Tuning a nanobody against a Croceicoccus response regulatory domain

The target is a response regulatory domain-containing protein from Croceicoccus, possibly just one domain of it. The site spans helices, a strand and loops, and mixes hydrophobic side chains with acidic ones.

Target sequence: MNEAAHRPVQVLVVDDEALVAFDIADQCEAAGYEVIGPALTLNQGLELVAQHTPSLALLDINIRNELVWPLARVLRERSVPTVFISANCRHAEIDNEFTAAACLDKPINWDQVMQTVAPLLGLPYAAD

Starting nanobody: QVQLVESGGGSVQAGGSLRLSCAASGSISNFFRVGWYRQAPGKQRELVAAIIGEDMKAYADFVKGRFTISRDNAKNTVYLQMNSLKPEDTAVYYCKAKLDPNSPSPGRDLYWGQGTQVTVSS

The predicted pose of the binder on its target:
Amino acid sequence: MNEAAHRPVQVLVVDDEALVAFDIADQCEAAGYEVIGPALTLNQGLELVAQHTPSLALLDINIRNELVWPLARVLRERSVPTVFISANCRHAEIDNEFTAAACLDKPINWDQVMQTVAPLLGLPYAAD
Amino acid sequence: QVQLVESGGGSVQAGGSLRLSCAASGSISNFFRVGWYRQAPGKQRELVAAIIGEDMKAYADFVKGRFTISRDNAKNTVYLQMNSLKPEDTAVYYCKAKLDPNSPSPGRDLYWGQGTQVTVSS
Repeated sequence: MNEAAHRPVQVLVVDDEALVAFDIADQCEAAGYEVIGPALTLNQGLELVAQHTPSLALLDINIRNELVWPLARVLRERSVPTVFISANCRHAEIDNEFTAAACLDKPINWDQVMQTVAPLLGLPYAAD
Repeated sequence: QVQLVESGGGSVQAGGSLRLSCAASGSISNFFRVGWYRQAPGKQRELVAAIIGEDMKAYADFVKGRFTISRDNAKNTVYLQMNSLKPEDTAVYYCKAKLDPNSPSPGRDLYWGQGTQVTVSS
């Protein structure tokens, strides 16, 4: 049996806009993270979390006709840090239920995403 | 040992068609996520089309219905059918594949092909 090999940081990505989801995944992979997903539906995201334990999640809030809250709650129960990336960060759930989560506006600023993500993983990120 | 083998590139006149293939060789892992990317000289690599799982597909806006991504699980191959080609489609095309995350080969599940040239002349 392999002893616990050092595993890469695994990031779950969920966004129903497929081009955006792939861009997020590409940027995470360029930064050296492994991507779980991307998932384009809420149910696909829930299935991935049933099979994997991500180190962090990047979630859109409005996924087709559903809000991401059931997935975000599962992740919080497992103490997985969550960052929302959304066209609309004005949700009572963010203010009242997910108070430790950041919400970043679309269109995506990748330096801002990485600056937000690295401390949540316990990693340094040098801002210019 | 998994290798990605790209084929189907070449030269074609504007309005023509090419079909690119990205085939996995070696062990029996299924593709989880496959993307086609392109890079023209002096430009950044950009996503062209992608497929996740069985049938979730995405296309860049510049494709405008001209390209179709598909997979053949029996051949462990992903295709990019490119129709109505334009000179601005000239680039090196790369496939990038992530194997099934439940694959028995954990850790290094992300692979790039070496690229295939597509040249579209006026």

Numbering is sequential along each chain. All structures and effects here come from a structure prediction model, and real binding may differ. Each design is compared with the baseline, the best design so far.

What happens with L110→E, in the nanobody's CDR3, where the leucine rests against the target's E29? Predicted affinity falls sharply, and the model cannot place the binder with confidence. Glutamate gives up hydrophobic surface and probably brings a negative charge up against another.

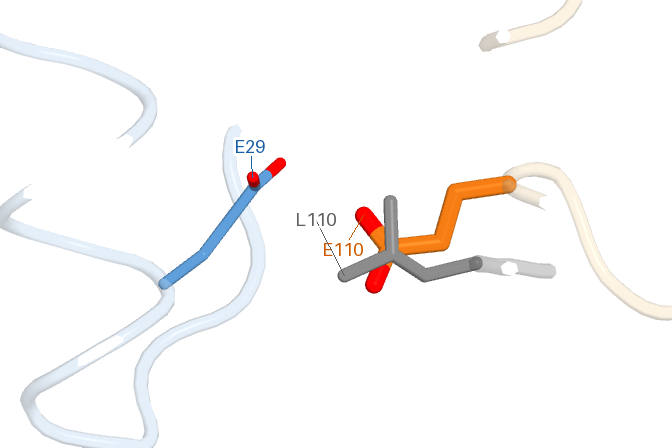
L110→E beside the target's E29, with the old side chain gray, the new one orange and target residues blue. These views use one predicted model apiece and draw its polar contacts as dashes; only those that persist from model to model count as bonds in the text.

How does the binder take F32→W, K57→Y and L110→I together? F32 in CDR1 lies on the target's G37, K57 in CDR2 has no lasting contact, and L110 meets the target's E29. The design ranks lower, with no reliable pose. A larger ring or a β-branched side chain may fit poorly, but the effects cannot be separated.

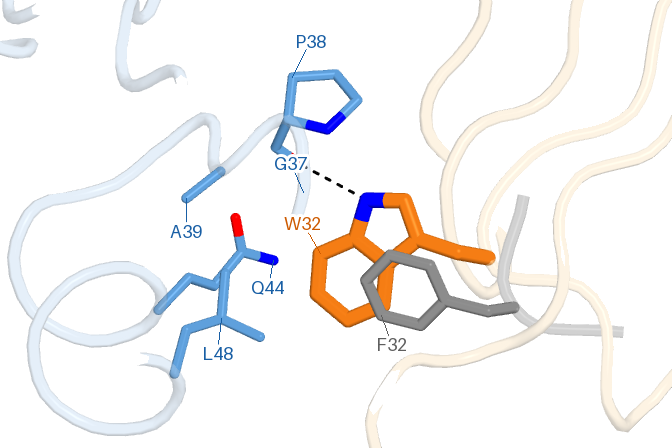
F32→W with the target's G37, P38, A39, Q44 and L48.

What about K98→R, P101→V and N102→R, all in CDR3? K98 forms a salt bridge with the target's E34 and a hydrogen bond to its V35 backbone, while P101 grazes the target's H52 and N102 its Q51 and H52. The set is predicted to be strongly deleterious, and no dependable pose emerges. Bulkier cations or the loss of proline's rigidity could be responsible.

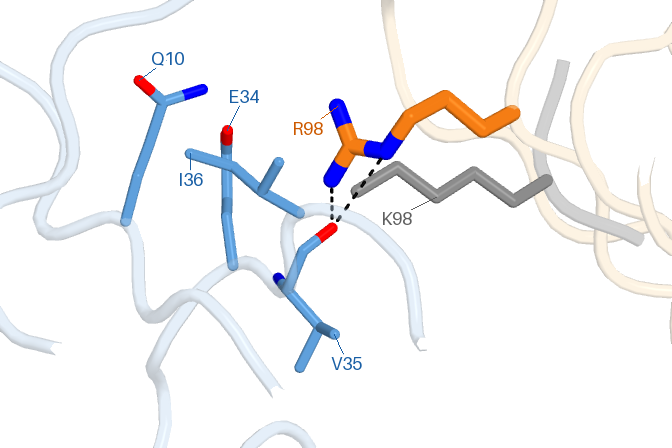
K98→R with the target's Q10, E34, V35 and I36.

What does D109→N do, given that this CDR3 aspartate sits near the like charge of the target's E34? It is predicted to be neutral. N109 finds no steady partner, and the binder's framework residue L47 leaves the target's L19. Removing the charge alone seems to offer little, so the starting sequence remains the baseline.

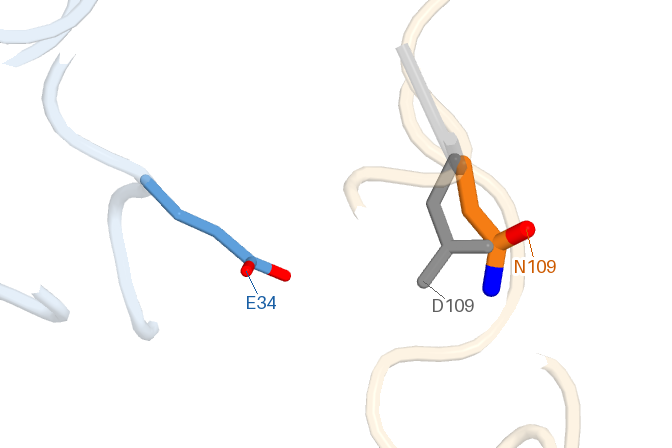
D109→N near the target's E34.

And if D109→N comes with R33→F and L110→Y? R33 in CDR1 lies against the target's F22 and P38, pairs with its E29 and hydrogen-bonds to its G37 backbone. D109 and L110 sit by the target's E34 and E29, respectively. Predicted affinity rises, and this design becomes the baseline, carrying all three mutations forward.

The pose shifts. The binder's F33, F32 and K98 gather on the target's F22, while its L47 and A50 leave that ring. K98 now forms a salt bridge with the target's E29, which Y110 also covers. N109 rests on the target's E34 and hydrogen-bonds to its V35 backbone. Aromatic packing around F22 may repay the loss of arginine's polar contacts, though no single mutation can take the credit.

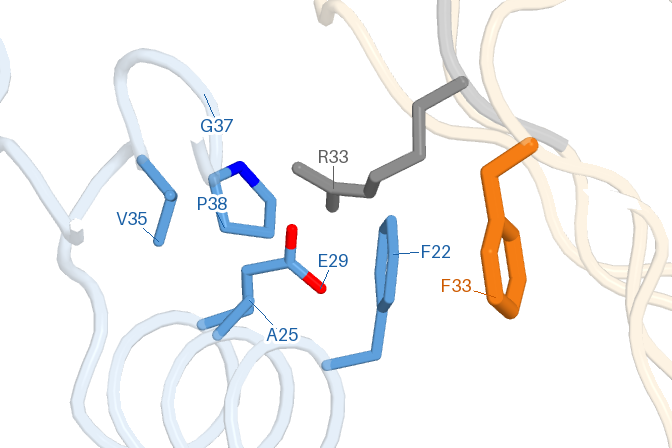
R33→F with the target's F22, A25, E29, V35, G37 and P38.

How do F33→K, N109→Y and Y110→R fare at those same positions? The outgoing residues contact the target's F22, its E34 and V35, and its E29, respectively. The design ranks far lower and has no trustworthy pose. Added positive charge might seem suited to an acidic surface, but here it costs the rings at 33 and 110, while tyrosine may crowd position 109.

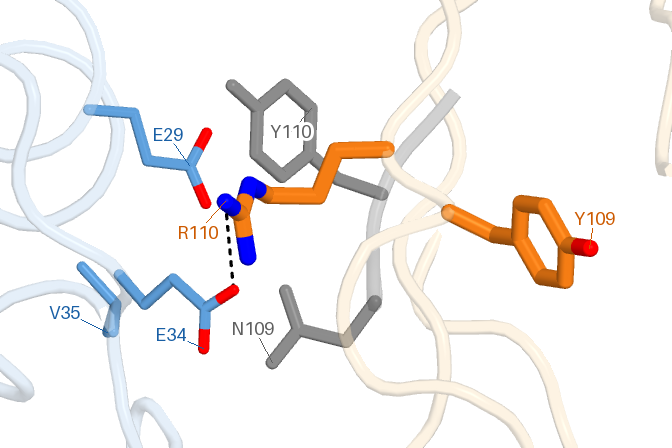
Y110→R and N109→Y with the target's E29, E34 and V35.

What comes of Y110→V alone, replacing the ring that lies on the target's E29? Predicted affinity falls. Valine only brushes E29, and the binder's N109 loses its hydrogen bond to the target's V35. The binder's K98 slips off the target's F22 and bonds to the backbone of V35 and G37 instead. Position 110 appears to need more reach than valine offers.

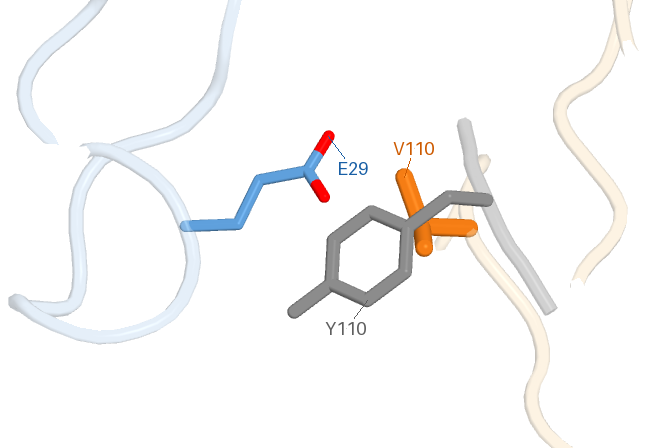
Y110→V beside the target's E29.

What if F33→I, Y59→W and Y110→F are combined? F33 sits on the target's F22, Y59 in CDR2 skims its L19, and Y110 covers its E29. The combination is predicted to be deleterious. I33 touches the target's F22 and P38, W59 has no stable contact, and F110 stays on E29. The pose shifts, with the binder's L47 and A50 replacing F32 and K98 on F22. Losing the ring at 33 is a plausible cause, though it is not isolated here.

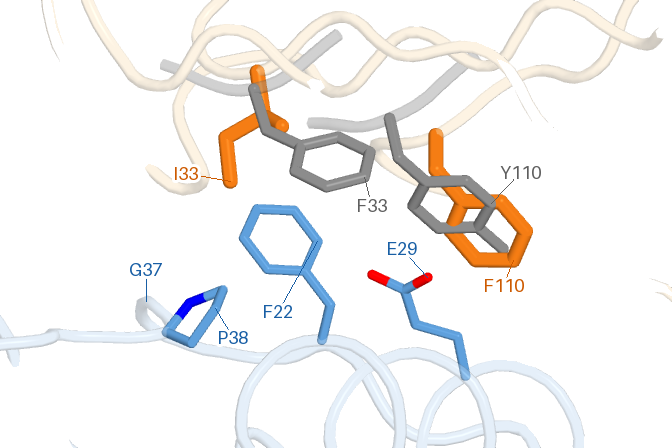
F33→I and Y110→F with the target's F22, E29, G37 and P38.

How does Y110→F do alongside A58→V and N102→R? Besides Y110 on the target's E29, this involves A58 in CDR2, now against the target's L19, and N102, at the fringe of its L48 and Q51. The design ranks about level, and the baseline stays. V58 and F110 keep the same partners, and R102 merely grazes the target's E47, L48 and Q51. The hydroxyl at 110 looks dispensable, unless opposing effects cancel.

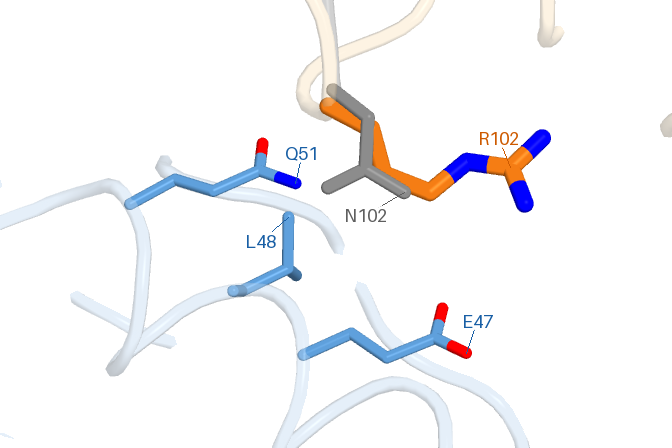
N102→R with the target's E47, L48 and Q51.

What is the effect of F33→L by itself, at the contact with the target's F22? The design ranks lower. Leucine still reaches F22, but the binder's F32 and K98 lose it, L47 and A50 return to it, and A58 leaves the target's L19. This echoes the design containing isoleucine, and suggests that an aromatic ring at 33 organizes its neighbors in a way these aliphatic side chains do not.

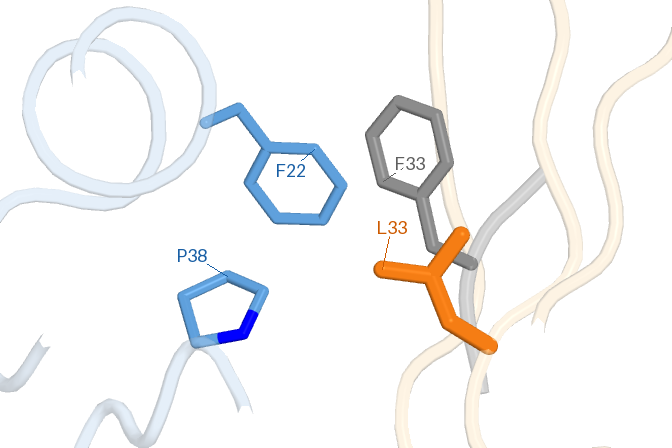
F33→L with the target's F22 and P38.

Where does A58→T lead, changing the alanine that touches the target's L19? Predicted affinity drops. Threonine lies against the target's A18 instead, the binder's F32 moves from the target's F22 to G37, and P101 loses the target's L48. Similarly sized valine was tolerated in a combination, so the likelier problem is a hydroxyl at a hydrophobic contact.

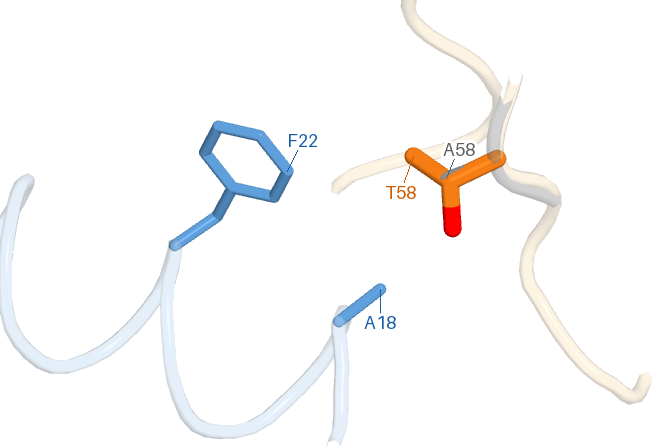
A58→T with the target's A18 and F22, the old binder laid onto the new pose.

What follows from K96→R, where the CDR3 lysine forms salt bridges with the target's D26 and E29? The mutation is predicted to be highly deleterious, leaving the binder's placement uncertain. The charge is preserved, so the broad guanidinium group probably cannot fit where lysine's compact amino group does.

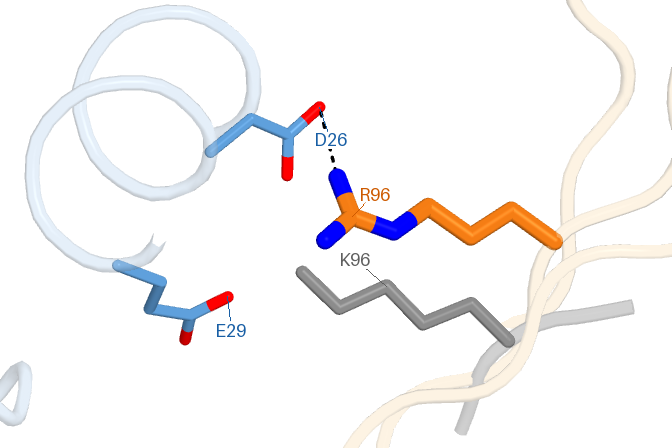
K96→R with the target's D26 and E29.

How about G107→D, at a CDR3 glycine that makes only glancing contact with the target's E34? Predicted affinity is essentially unchanged, and the baseline stands. D107 has no persistent target contact, so its charge presumably stays clear of the acidic surface.

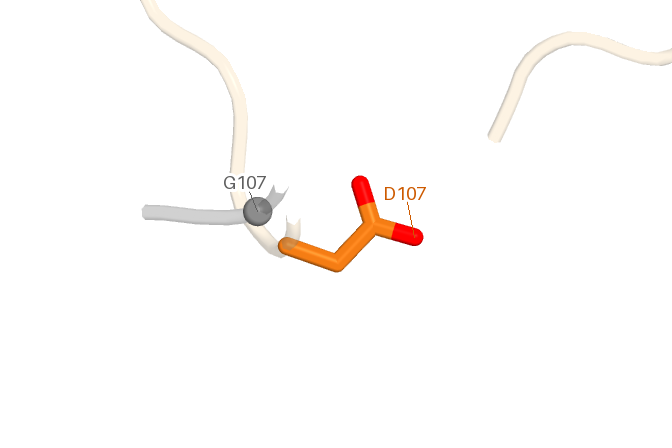
G107→D, with no target residue close enough to be drawn.

What does K96→P do to the position that pairs with the target's D26 and E29? The design ranks much lower, without a confident placement. Proline cannot form salt bridges and may also distort the backbone at the base of CDR3. Together with the arginine result, this suggests that both charge and shape matter at 96.

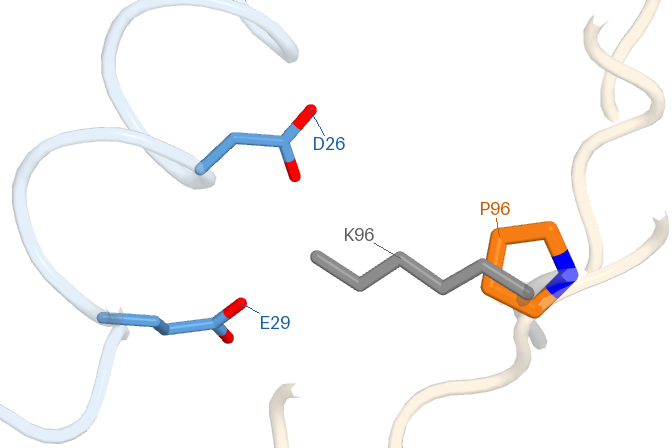
K96→P with the target's D26 and E29.

How do Y59→F, P101→T and Y110→F work as a set? Y59 skims the target's L19 and Y110 covers its E29. In this baseline, P101 nestles against the target's G37 and L48, and its backbone hydrogen-bonds to the target's H52. Predicted affinity falls steeply. F59 and F110 keep their predecessors' contacts, but T101 only brushes H52. The binder's K98 also leaves the target's F22, while I52 gains its L40. Since F110 was tolerated in an earlier set, losing the proline is the leading suspect, though unproven.

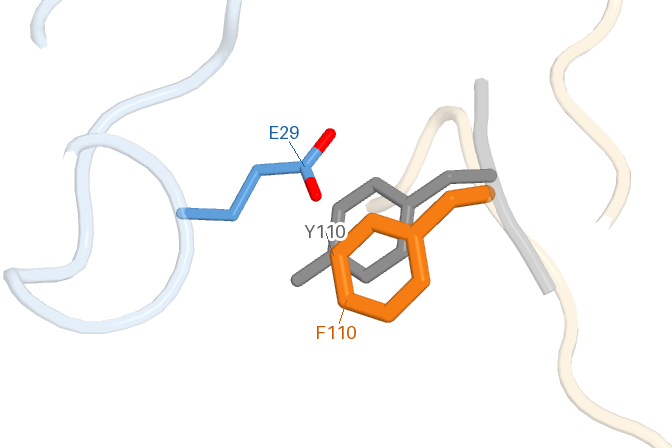
Y110→F beside the target's E29.

What happens with F32→Y, which adds a hydroxyl to a ring resting on the target's F22? The mutation is predicted to be beneficial and joins the baseline. Y32 keeps F22, extends across the target's G37 and P38, and hydrogen-bonds to its P38 backbone and to Q44. The hydroxyl likely finds polar partners at the edge of the hydrophobic patch while the ring preserves the packing.

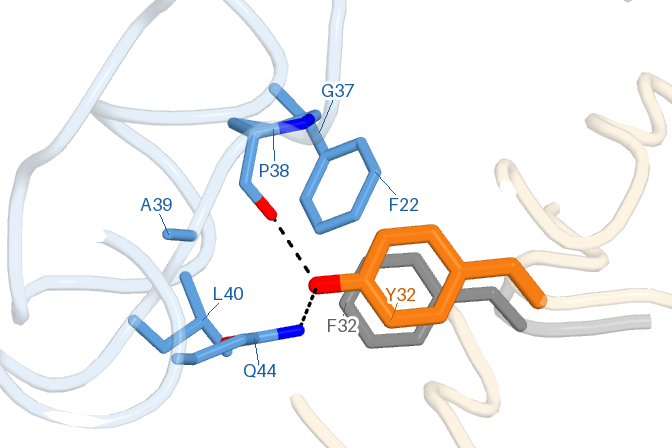
F32→Y with the target's F22, G37, P38, A39, L40 and Q44.

And what of G53→D, P101→V and N102→P? G53 in CDR2 has no regular contact, P101 meets the target's L48 and hydrogen-bonds through its backbone to H52, and N102 grazes the target's Q51 and H52. The design ranks far lower, and its pose is unresolved. Moving the proline along by one residue may reshape CDR3, although the new aspartate could also contribute.

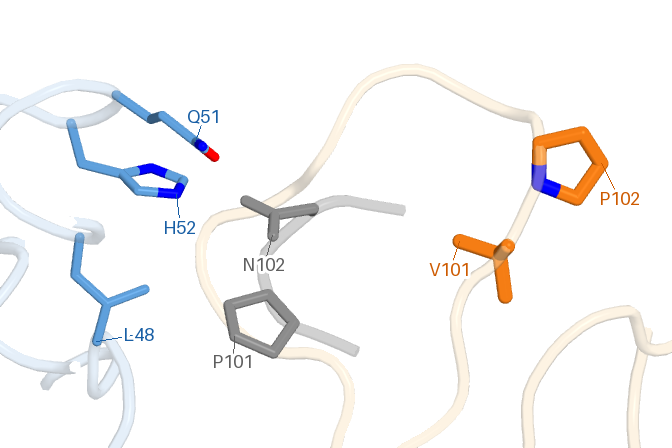
P101→V and N102→P with the target's L48, Q51 and H52, the variant laid onto the earlier design's pose.

The best design overall carries F32→Y, R33→F, D109→N and L110→Y. It ranks far higher than the start, and its predicted interface is moderately confident.

Final sequence: QVQLVESGGGSVQAGGSLRLSCAASGSISNFYFVGWYRQAPGKQRELVAAIIGEDMKAYADFVKGRFTISRDNAKNTVYLQMNSLKPEDTAVYYCKAKLDPNSPSPGRNYYWGQGTQVTVSS

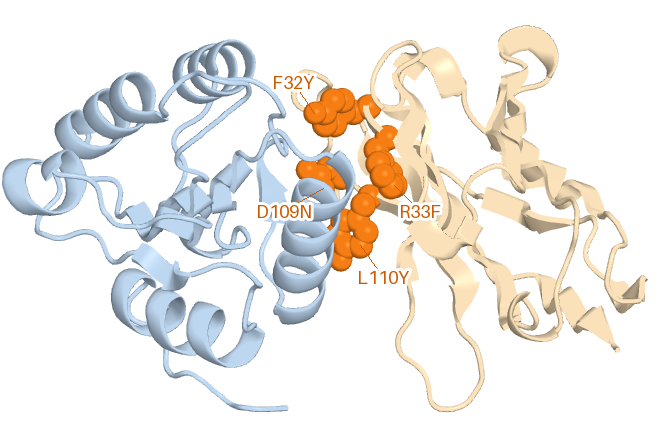
The final complex, with the target pale blue, the binder pale orange and the side chains that differ from the start as orange spheres.

The predictions favor a binder that surrounds the target's F22 with aromatic rings: phenylalanine at 33, and at 32 a tyrosine that also hydrogen-bonds to the target's P38 backbone and Q44. For the target's acidic D26 and E29, they favor lysine at 96, supported by the binder's K98 on E29 and its framework Y37 on D26. Position 110 suits a large ring lying on E29, and 109 a neutral asparagine that can bond to the target's V35 backbone. Toward the edges, a small nonpolar residue at 58 suits the target's L19, and proline at 101 suits its L48 and H52.

The predictions disfavor replacing K96, even with arginine, as well as glutamate or valine at 110, leucine at 33 and threonine at 58. Replacing P101 also looks risky: every design that does so ranks far lower, although each carries other mutations too.